The starting design was an 81-residue minibinder that lay with its third helix along an actinomycete NAD(P)-dependent dehydrogenase of the short-subunit alcohol dehydrogenase family. Its first helix and an acidic loop made further contacts. All structures and binding effects described here were predicted by computation, and none was measured experimentally.

Target sequence: MSELTGKTALVTGGTSGIGRATAITLAARGAHVVISGRNPERGAEVVEKIKADGGAARFVAADLTSEDDVRRLAQEAGEVDILVNSAGAGAFGPSASFTTEQYNTLFDSNVRAIFLLTAALAPKMAERGGGSVINVSSGSAVLGDDNNAIYVATKGAVNAITRAFAAEYGPANVRVNAVSPGPTYTSAPAMWLDRYIDLIPLRRVGQPQDVAEVIAFLAGPGGSYVNATVIPVDGGLTAVEPPKPPVQTTGWIQNA

Starting binder: SRRERREELERLEDMIEEGESFVQRVQDADDDDDLADLLGVDDDDDDLDDEDVDEYLFSIQQLISFARREYRRLAAEEARE

This is the structural model for those sequences.
Amino acid sequence: MSELTGKTALVTGGTSGIGRATAITLAARGAHVVISGRNPERGAEVVEKIKADGGAARFVAADLTSEDDVRRLAQEAGEVDILVNSAGAGAFGPSASFTTEQYNTLFDSNVRAIFLLTAALAPKMAERGGGSVINVSSGSAVLGDDNNAIYVATKGAVNAITRAFAAEYGPANVRVNAVSPGPTYTSAPAMWLDRYIDLIPLRRVGQPQDVAEVIAFLAGPGGSYVNATVIPVDGGLTAVEPPKPPVQTTGWIQNA
Amino acid sequence: SRRERREELERLEDMIEEGESFVQRVQDADDDDDLADLLGVDDDDDDLDDEDVDEYLFSIQQLISFARREYRRLAAEEARE
Repeated sequence: MSELTGKTALVTGGTSGIGRATAITLAARGAHVVISGRNPERGAEVVEKIKADGGAARFVAADLTSEDDVRRLAQEAGEVDILVNSAGAGAFGPSASFTTEQYNTLFDSNVRAIFLLTAALAPKMAERGGGSVINVSSGSAVLGDDNNAIYVATKGAVNAITRAFAAEYGPANVRVNAVSPGPTYTSAPAMWLDRYIDLIPLRRVGQPQDVAEVIAFLAGPGGSYVNATVIPVDGGLTAVEPPKPPVQTTGWIQNA
Repeated sequence: SRRERREELERLEDMIEEGESFVQRVQDADDDDDLADLLGVDDDDDDLDDEDVDEYLFSIQQLISFARREYRRLAAEEARE
């Protein structure tokens, strides 16, 4: 519970989903958490939740599609020991229908923002003796999802940036890793996700907390030799053949 | 068995079609009331967060893509036998 005492964490996308769960989890482990997002009302709700639980947090509004907002966020976050890049946006449709503006917007929020924040904060972490950067990627980069090719491309870029920054900042004890979540519940009702649990080896859809726990592990002393990796948190979805459905052939044979 | 494989191919195909139809309907929803109905939330829920909807669709899309990959693998096995 106190393993992150004295540490400051910046969590982008911290008002919903995995980012919210991560902010709450890091705060519960003693970190002071700076939460970033677009919606100040939702940001205040997360800060209030963390404070009610006995933790410390504050909110900084930022639009990650804005280069100016990203640079301001890096300054306003102060001395950051842990950077969690959890914000992201998507676009769905056939590749031929995407506009250049959609492409630029997704790359600005999902790739450039991560690059600029890390480039601004990691050297400062290095000056203080180390730090941890965790990027939230996606199993989509491994599976090659159709219908969202821009998003898939951005998450492939995140995986590559993770390795590049790990190489650059590793000598200064700044670790850079990614988590690759599988299907994960949000606050939206999950009925359609439950239809597909047979495809997941663990036979359940993930919770934001499942991913947050791995992020907290990477951020803390337990992750001190983990660097340059993309860790699947997907119930086995991307690594193994799905279990074959149970077929009760003896139970379906007539005349038995 | 070959019969078990054919049944799984049909199941995967159905899952893929159903999921793609759902993603399209969510993307095509004209207003928050239609979106709320599709997602099974309260009609008055004006606080439906675009990031939560996007993450939900990403999760469905991952499962569709895995199902396609598995379909191709099993179909290749079917063709060899």

The third helix presented Phe58 to the target's Phe92 and Tyr151, and Leu63 to a hydrophobic patch including target Pro183, Tyr196 and Ile200. Salt bridges lay farther out. Each variant was built on, and compared with, the best design up to that point, called the template.

## Variant 1: positions 52 and 60

Replacing Asp52 with Glu and Ile60 with Leu was predicted to improve binding. Asp52 had touched target Thr186 and hydrogen-bonded to Ser187; the longer glutamate reached target Ser16 and bonded to the backbone of Gly17 and Ser187. Leu60 kept the contact with target Leu193 and added Tyr196. Better reach at either position may have helped, and both replacements entered the template.

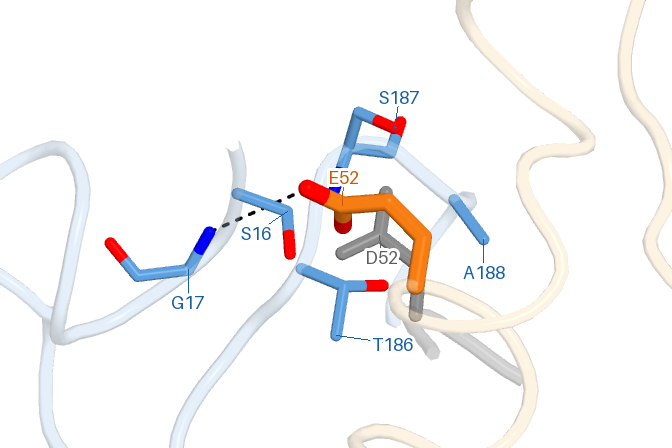
Asp52 to Glu near target Ser16, Gly17 and Ser187, with the old side chain gray, the new one orange and target residues blue. Here and below, any dashes link polar atoms that lie close in one sampled model; the text goes by what most predictions agree on, which may be fewer bonds.

## Variant 2: positions 15 and 58

With Met15 to Leu and Phe58 to Ile, predicted affinity rose sharply. Leu15 preserved methionine's contacts with target Tyr196 and also leaned against Arg195. Ile58 stayed against target Phe92 and Tyr151 but gave up the ring's contacts with Ala89 and Gly90. A smaller hydrophobic group may fit more comfortably beside that loop, although the effects of the two replacements were not separated. Both were carried forward.

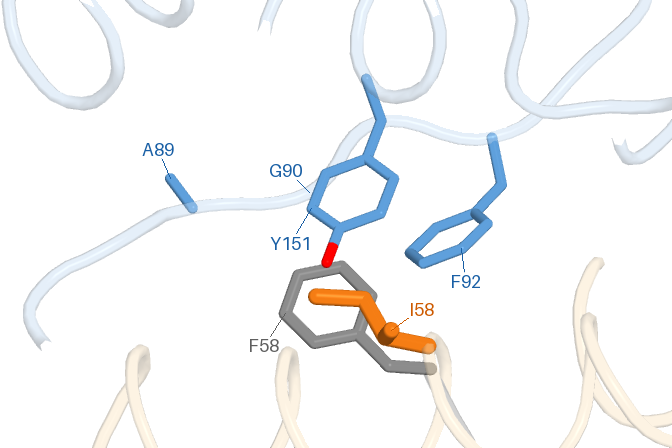
Phe58 to Ile beside target Ala89, Gly90, Phe92 and Tyr151.

## Variant 3: positions 40 and 54

Gly40 to Lys and Asp54 to Asn left predicted binding essentially unchanged. Gly40 had grazed target Pro189, whereas lysine rested on Met191. Asn54 behaved like aspartate, touching target Ala89 and hydrogen-bonding to the Gly90 backbone, which suggests that this bond needed no charge. The template was retained.

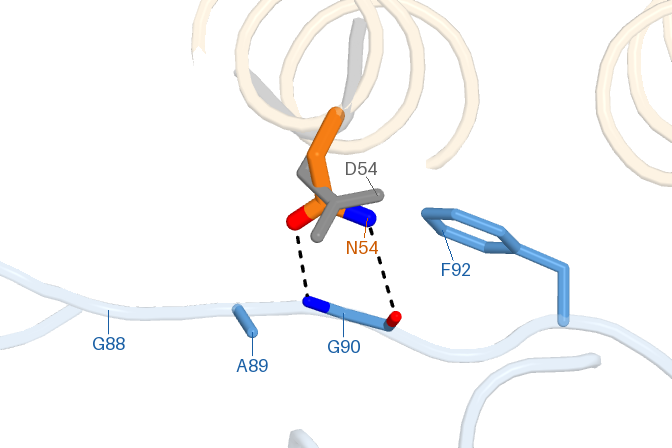
Asp54 to Asn beside target Gly88, Ala89 and Gly90.

## Variant 4: positions 51, 54, 56 and 62

Together, Glu51 to Asp, Asp54 to Asn, Tyr56 to Phe and Gln62 to Leu were predicted to strengthen binding. Position 51 went from glancing contacts to a salt bridge with target Arg38, and Asn54 added a bond to the target's Gly88 backbone. Lacking tyrosine's hydroxyl, Phe56 lost a hydrogen bond to target Pro189 but extended its contacts from Ala188 to Thr186, Trp192 and Leu193. Where Gln62 had touched target Gly182 and Pro183, leucine nestled among Gly139, Ser140, Gly182 and Leu237.

Nonpolar groups are cheaper to remove from water than polar ones, which may explain part of the gain, but no single replacement could be credited. All four joined the template.

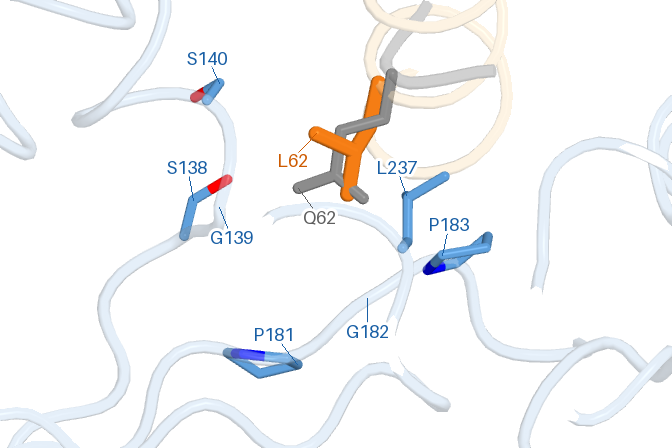
Gln62 to Leu among target Gly139, Ser140, Gly182, Pro183 and Leu237.

## Variant 5: positions 54, 56, 61 and 73

Asn54 to Val, Phe56 to Ile, Gln61 to Trp and Arg73 to Tyr were predicted to be severely damaging as a set. Valine, with no polar side chain, lost the bonds to target Gly88 and Gly90. Ile56 reached only target Thr186, and Tyr73 traded a salt bridge with target Glu241 for contact with Lys244. Trp61 added contacts with target Asp146 and Asn147, but any benefit was apparently outweighed. The variant was set aside.

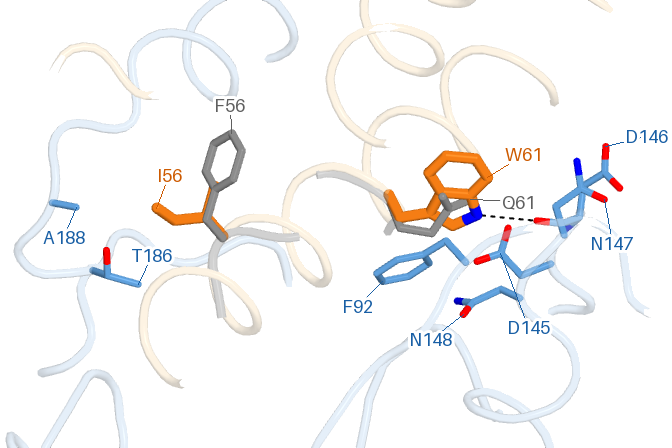
Gln61 to Trp and Phe56 to Ile, with target Phe92, Asp146, Asn147, Asn148 and Thr186.

## Variant 6: positions 55 and 56

After Glu55 to His and Phe56 to Lys, predicted affinity fell. His55 kept a hydrogen bond to target Ser16 but lost the one to the Gly17 backbone. Lys56 bonded to target Thr186 while abandoning Ala188, Trp192 and Leu193. A charged chain was probably a poor substitute for a ring on that hydrophobic surface. Neither replacement was kept.

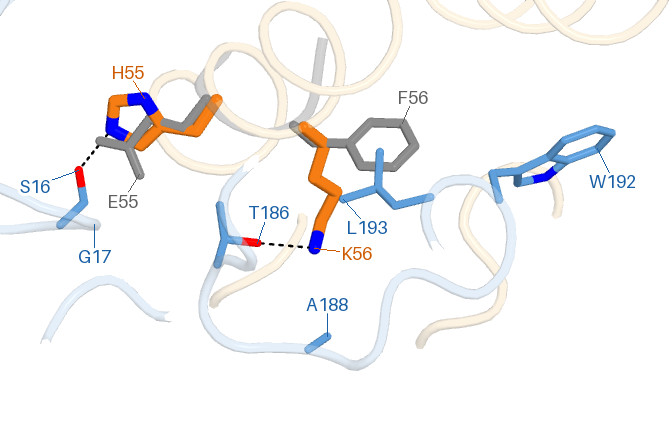
Phe56 to Lys and Glu55 to His, with target Ser16, Gly17, Thr186, Trp192 and Leu193.

## Variant 7: positions 11 and 18

Arg11 to Lys and Glu18 to Gln were predicted to be tolerated, with no clear gain. Lys11 lost the salt bridge to target Asp198, and Gln18 made a hydrogen bond to target Arg195 in place of a salt bridge. These ion pairs seemed to contribute little, as is common where water competes for the charges. The template stayed as it was.

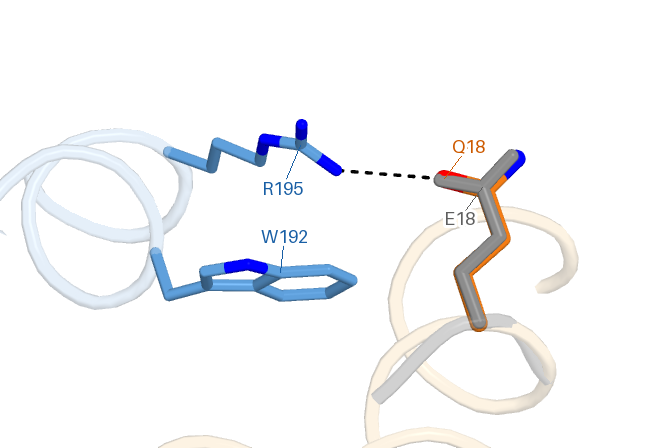
Glu18 to Gln near target Trp192 and Arg195.

## Variant 8: positions 12 and 63

Changing Leu12 to Ala and Leu63 to Pro greatly reduced predicted binding. Position 12 lost only a marginal contact with target Leu199. Pro63 still met target Pro183 and Tyr196 but no longer reached Leu193 or Ile200. Proline also lacks the backbone amide hydrogen that a helix relies on, so it was the likelier cause, although it was not tested alone. Both replacements were discarded.

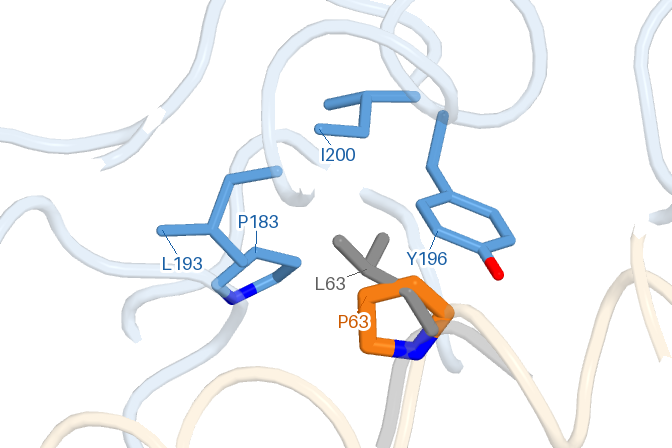
Leu63 to Pro among target Pro183, Leu193, Tyr196 and Ile200.

## Variant 9: positions 11 and 64

With Arg11 to His and Ile64 to Val, predicted binding was about the same. The salt bridge to target Asp198 again disappeared without evident cost. Valine, one carbon smaller than isoleucine, still touched target Tyr196, so a modest hydrophobic group appeared sufficient. The template did not change.

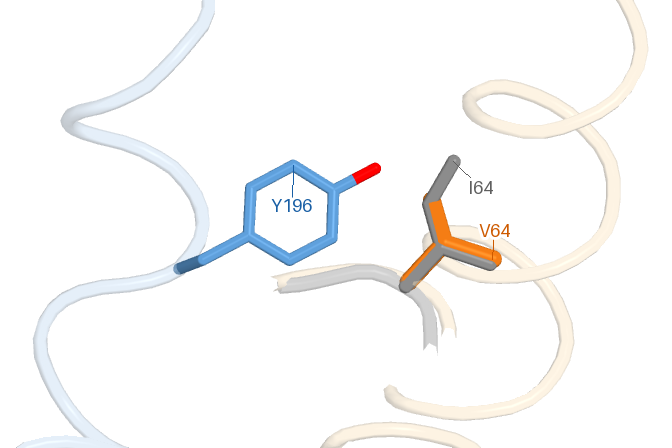
Ile64 to Val beside target Tyr196.

## Variant 10: positions 52 and 68

The pair Glu52 to Asp and Arg68 to Lys was predicted to be roughly neutral. Asp52 withdrew from target Ser16 and engaged Thr186, while still bonding to Ser187. Lys68 kept the salt bridge to target Asp145 and added one to Asp146. Each replacement conserved its charge, which probably let it find comparable partners. Neither was adopted.

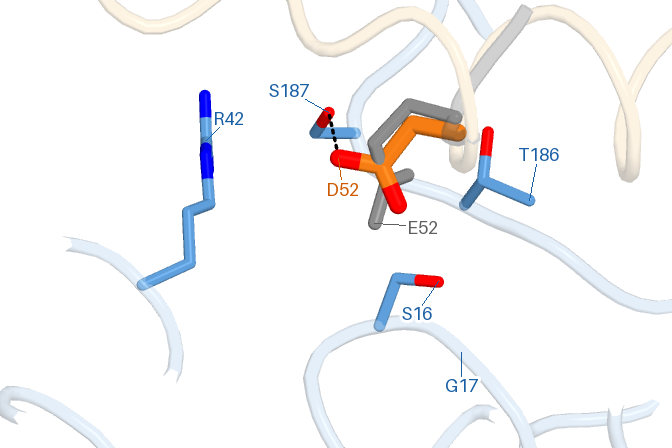
Glu52 to Asp near target Ser16, Thr186 and Ser187.

## Variant 11: positions 50 and 57

Asp50 to Val and Leu57 to Val made no appreciable difference to predicted affinity. Position 50 only brushed target Arg38 with either side chain, and Val57 maintained leucine's hydrophobic contact with target Phe92. The existing template remained in use.

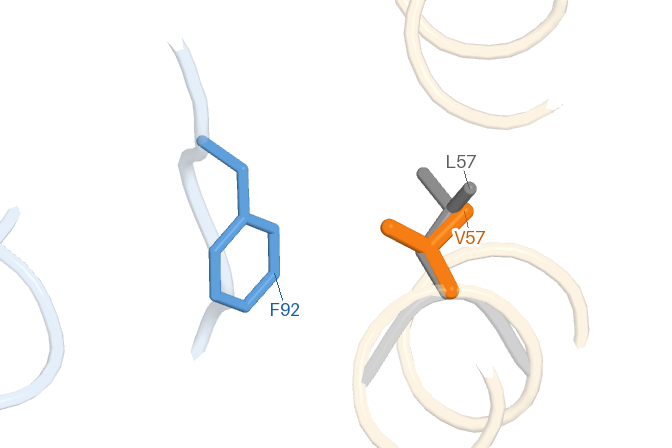
Leu57 to Val beside target Phe92.

## Variant 12: positions 15, 60, 64 and 66

Combining Leu15 to Val, Leu60 to Lys, Ile64 to Trp and Phe66 to Ile was predicted to weaken binding greatly. Position 15 lost its backbone hydrogen bond with target Tyr196, Lys60 exchanged nonpolar contact with that tyrosine for a hydrogen bond, and Trp64 set a much larger group against it. Ile66 lost target Thr238 and gained Leu199. Charge and crowding around Tyr196 offered a plausible explanation, but the individual effects were unresolved. The template was kept.

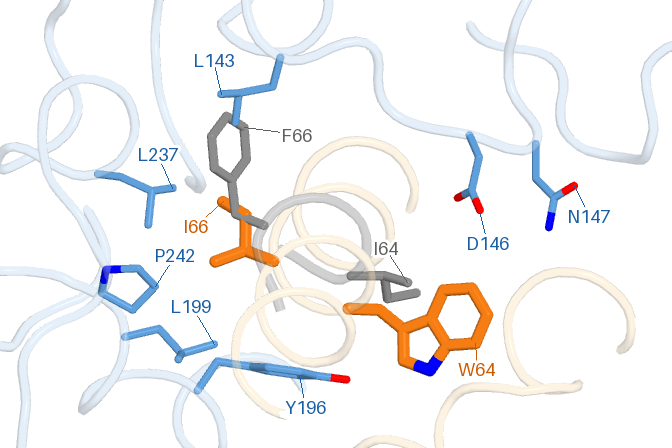
Phe66 to Ile and Ile64 to Trp, with target Leu143, Tyr196, Leu199 and Leu237.

## Variant 13: positions 11, 15, 46 and 73

Arg11 to Lys, Leu15 to Phe, Asp46 to Glu and Arg73 to Phe were together predicted to impair binding. Phe15 reached target Trp192 but lost the backbone bond with Tyr196, and binder Leu60 also lost touch with that tyrosine. Position 46 gave up a faint contact with target Arg42. Positions 11 and 73 lost their salt bridges to target Asp198 and Glu241, respectively. Because Lys11 had been tolerated earlier, positions 15 and 73 were the stronger suspects. Nothing was carried forward.

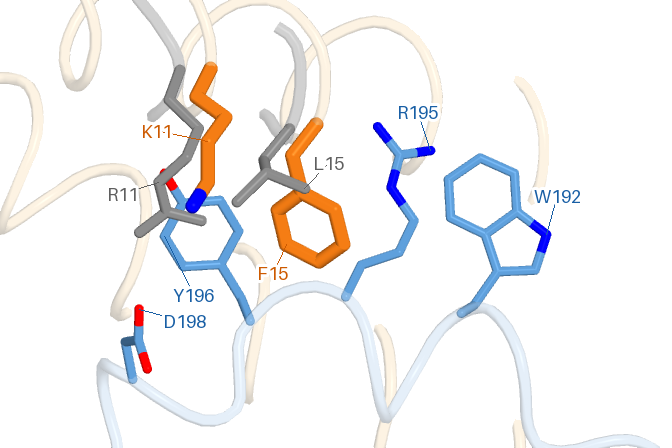
Leu15 to Phe and Arg11 to Lys near target Trp192, Arg195, Tyr196 and Asp198.

## Variant 14: positions 11, 27, 47 and 56

With Arg11 to Val, Gln27 to Asn, Asp47 to Asn and Phe56 to Ala, predicted binding was reduced. Val11 and Asn47 made no steady target contacts. Asn27 kept the bond to the target's Phe92 backbone but no longer lay against that residue. Alanine's methyl group scarcely reached the surface that Phe56 had covered and missed target Trp192 entirely, again suggesting that the ring mattered. The variant was dropped.

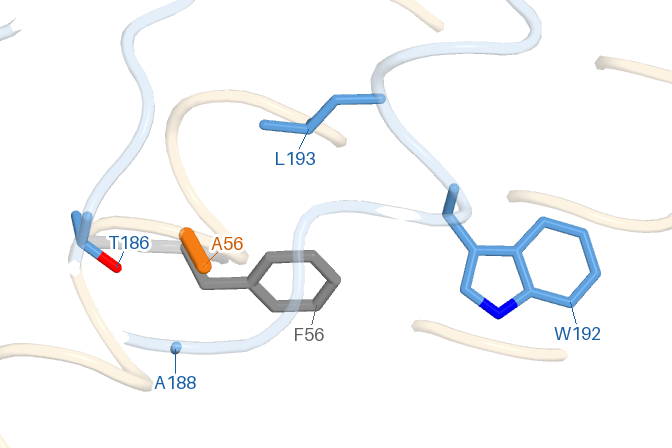
Phe56 to Ala beside target Thr186, Ala188, Trp192 and Leu193.

## Variant 15: positions 11, 15, 61 and 66

When Arg11 to Asn, Leu15 to Val, Gln61 to Phe and Phe66 to Leu were combined, predicted affinity fell. Asn11 lost the bridge to target Asp198, while the smaller Val15 and Leu66 lost target Arg195 and Thr238, respectively. Phe61 added target Asn147, but neighbouring binder Leu62 slipped away from target Gly139 and Ser140. Looser packing at several sites may have accounted for the decline, and the template stood.

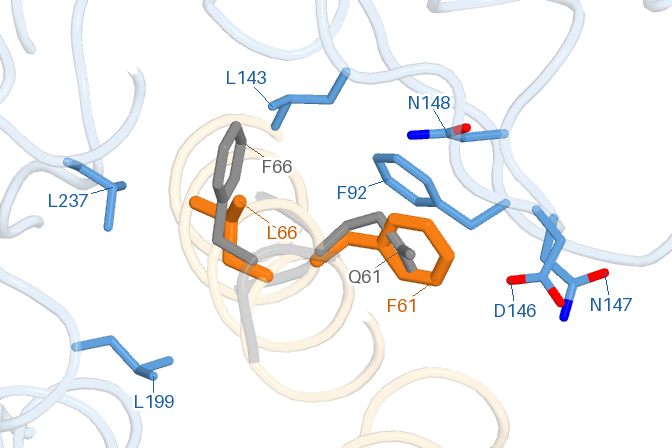
Gln61 to Phe and Phe66 to Leu, with target Phe92, Leu143, Asn147, Asn148 and Leu237.

## The resulting design

Variant 4 was the best overall, with a confidently modelled interface and predicted binding far stronger than at the start. It carried Met15 to Leu, Glu51 to Asp, Asp52 to Glu, Asp54 to Asn, Tyr56 to Phe, Phe58 to Ile, Ile60 to Leu and Gln62 to Leu.

Final binder: SRRERREELERLEDLIEEGESFVQRVQDADDDDDLADLLGVDDDDDDLDDDEVNEFLISLQLLISFARREYRRLAAEEARE

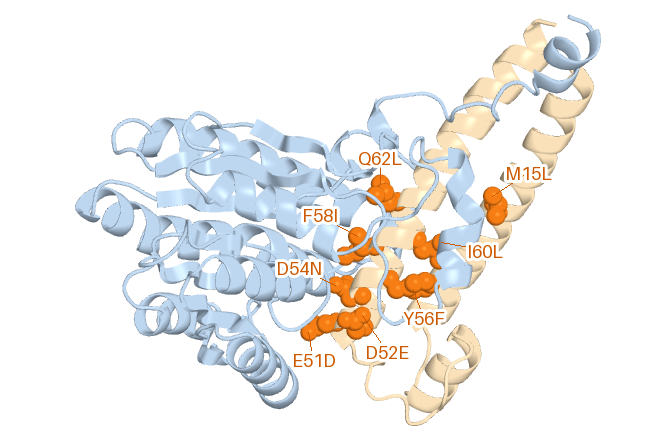
The final complex, with the target pale blue, the binder pale orange and side chains that differ from the start as orange spheres.

The predictions favored an unbroken third helix with a closely fitted hydrophobic core, although each positional preference is inferred from combined replacements. Binder Phe56 covered target Trp192 and Leu193, while Leu60, Leu63 and the first helix's Leu15 gathered around target Tyr196. Binder Ile58 suited the space by target Tyr151, and Leu62 and Phe66 met target Leu237.

Around this core, the predictions favored polar partners: binder Asn54 or Asp54 for the target's Gly90 backbone, acidic residues at 51, 52 and 55 for target Arg38, Ser187 and Ser16, and positive residues at 68 and 73 for target Asp145 and Glu241. Binder positions 11, 18, 40 and 50 appeared permissive, and valine sufficed at 57 and 64. The predictions disfavored combinations that put proline at 63, removed the ring at 56 or 66, placed lysine in the hydrophobic core, exchanged Leu15 for valine or phenylalanine, or introduced aromatic side chains at 61, 64 or 73.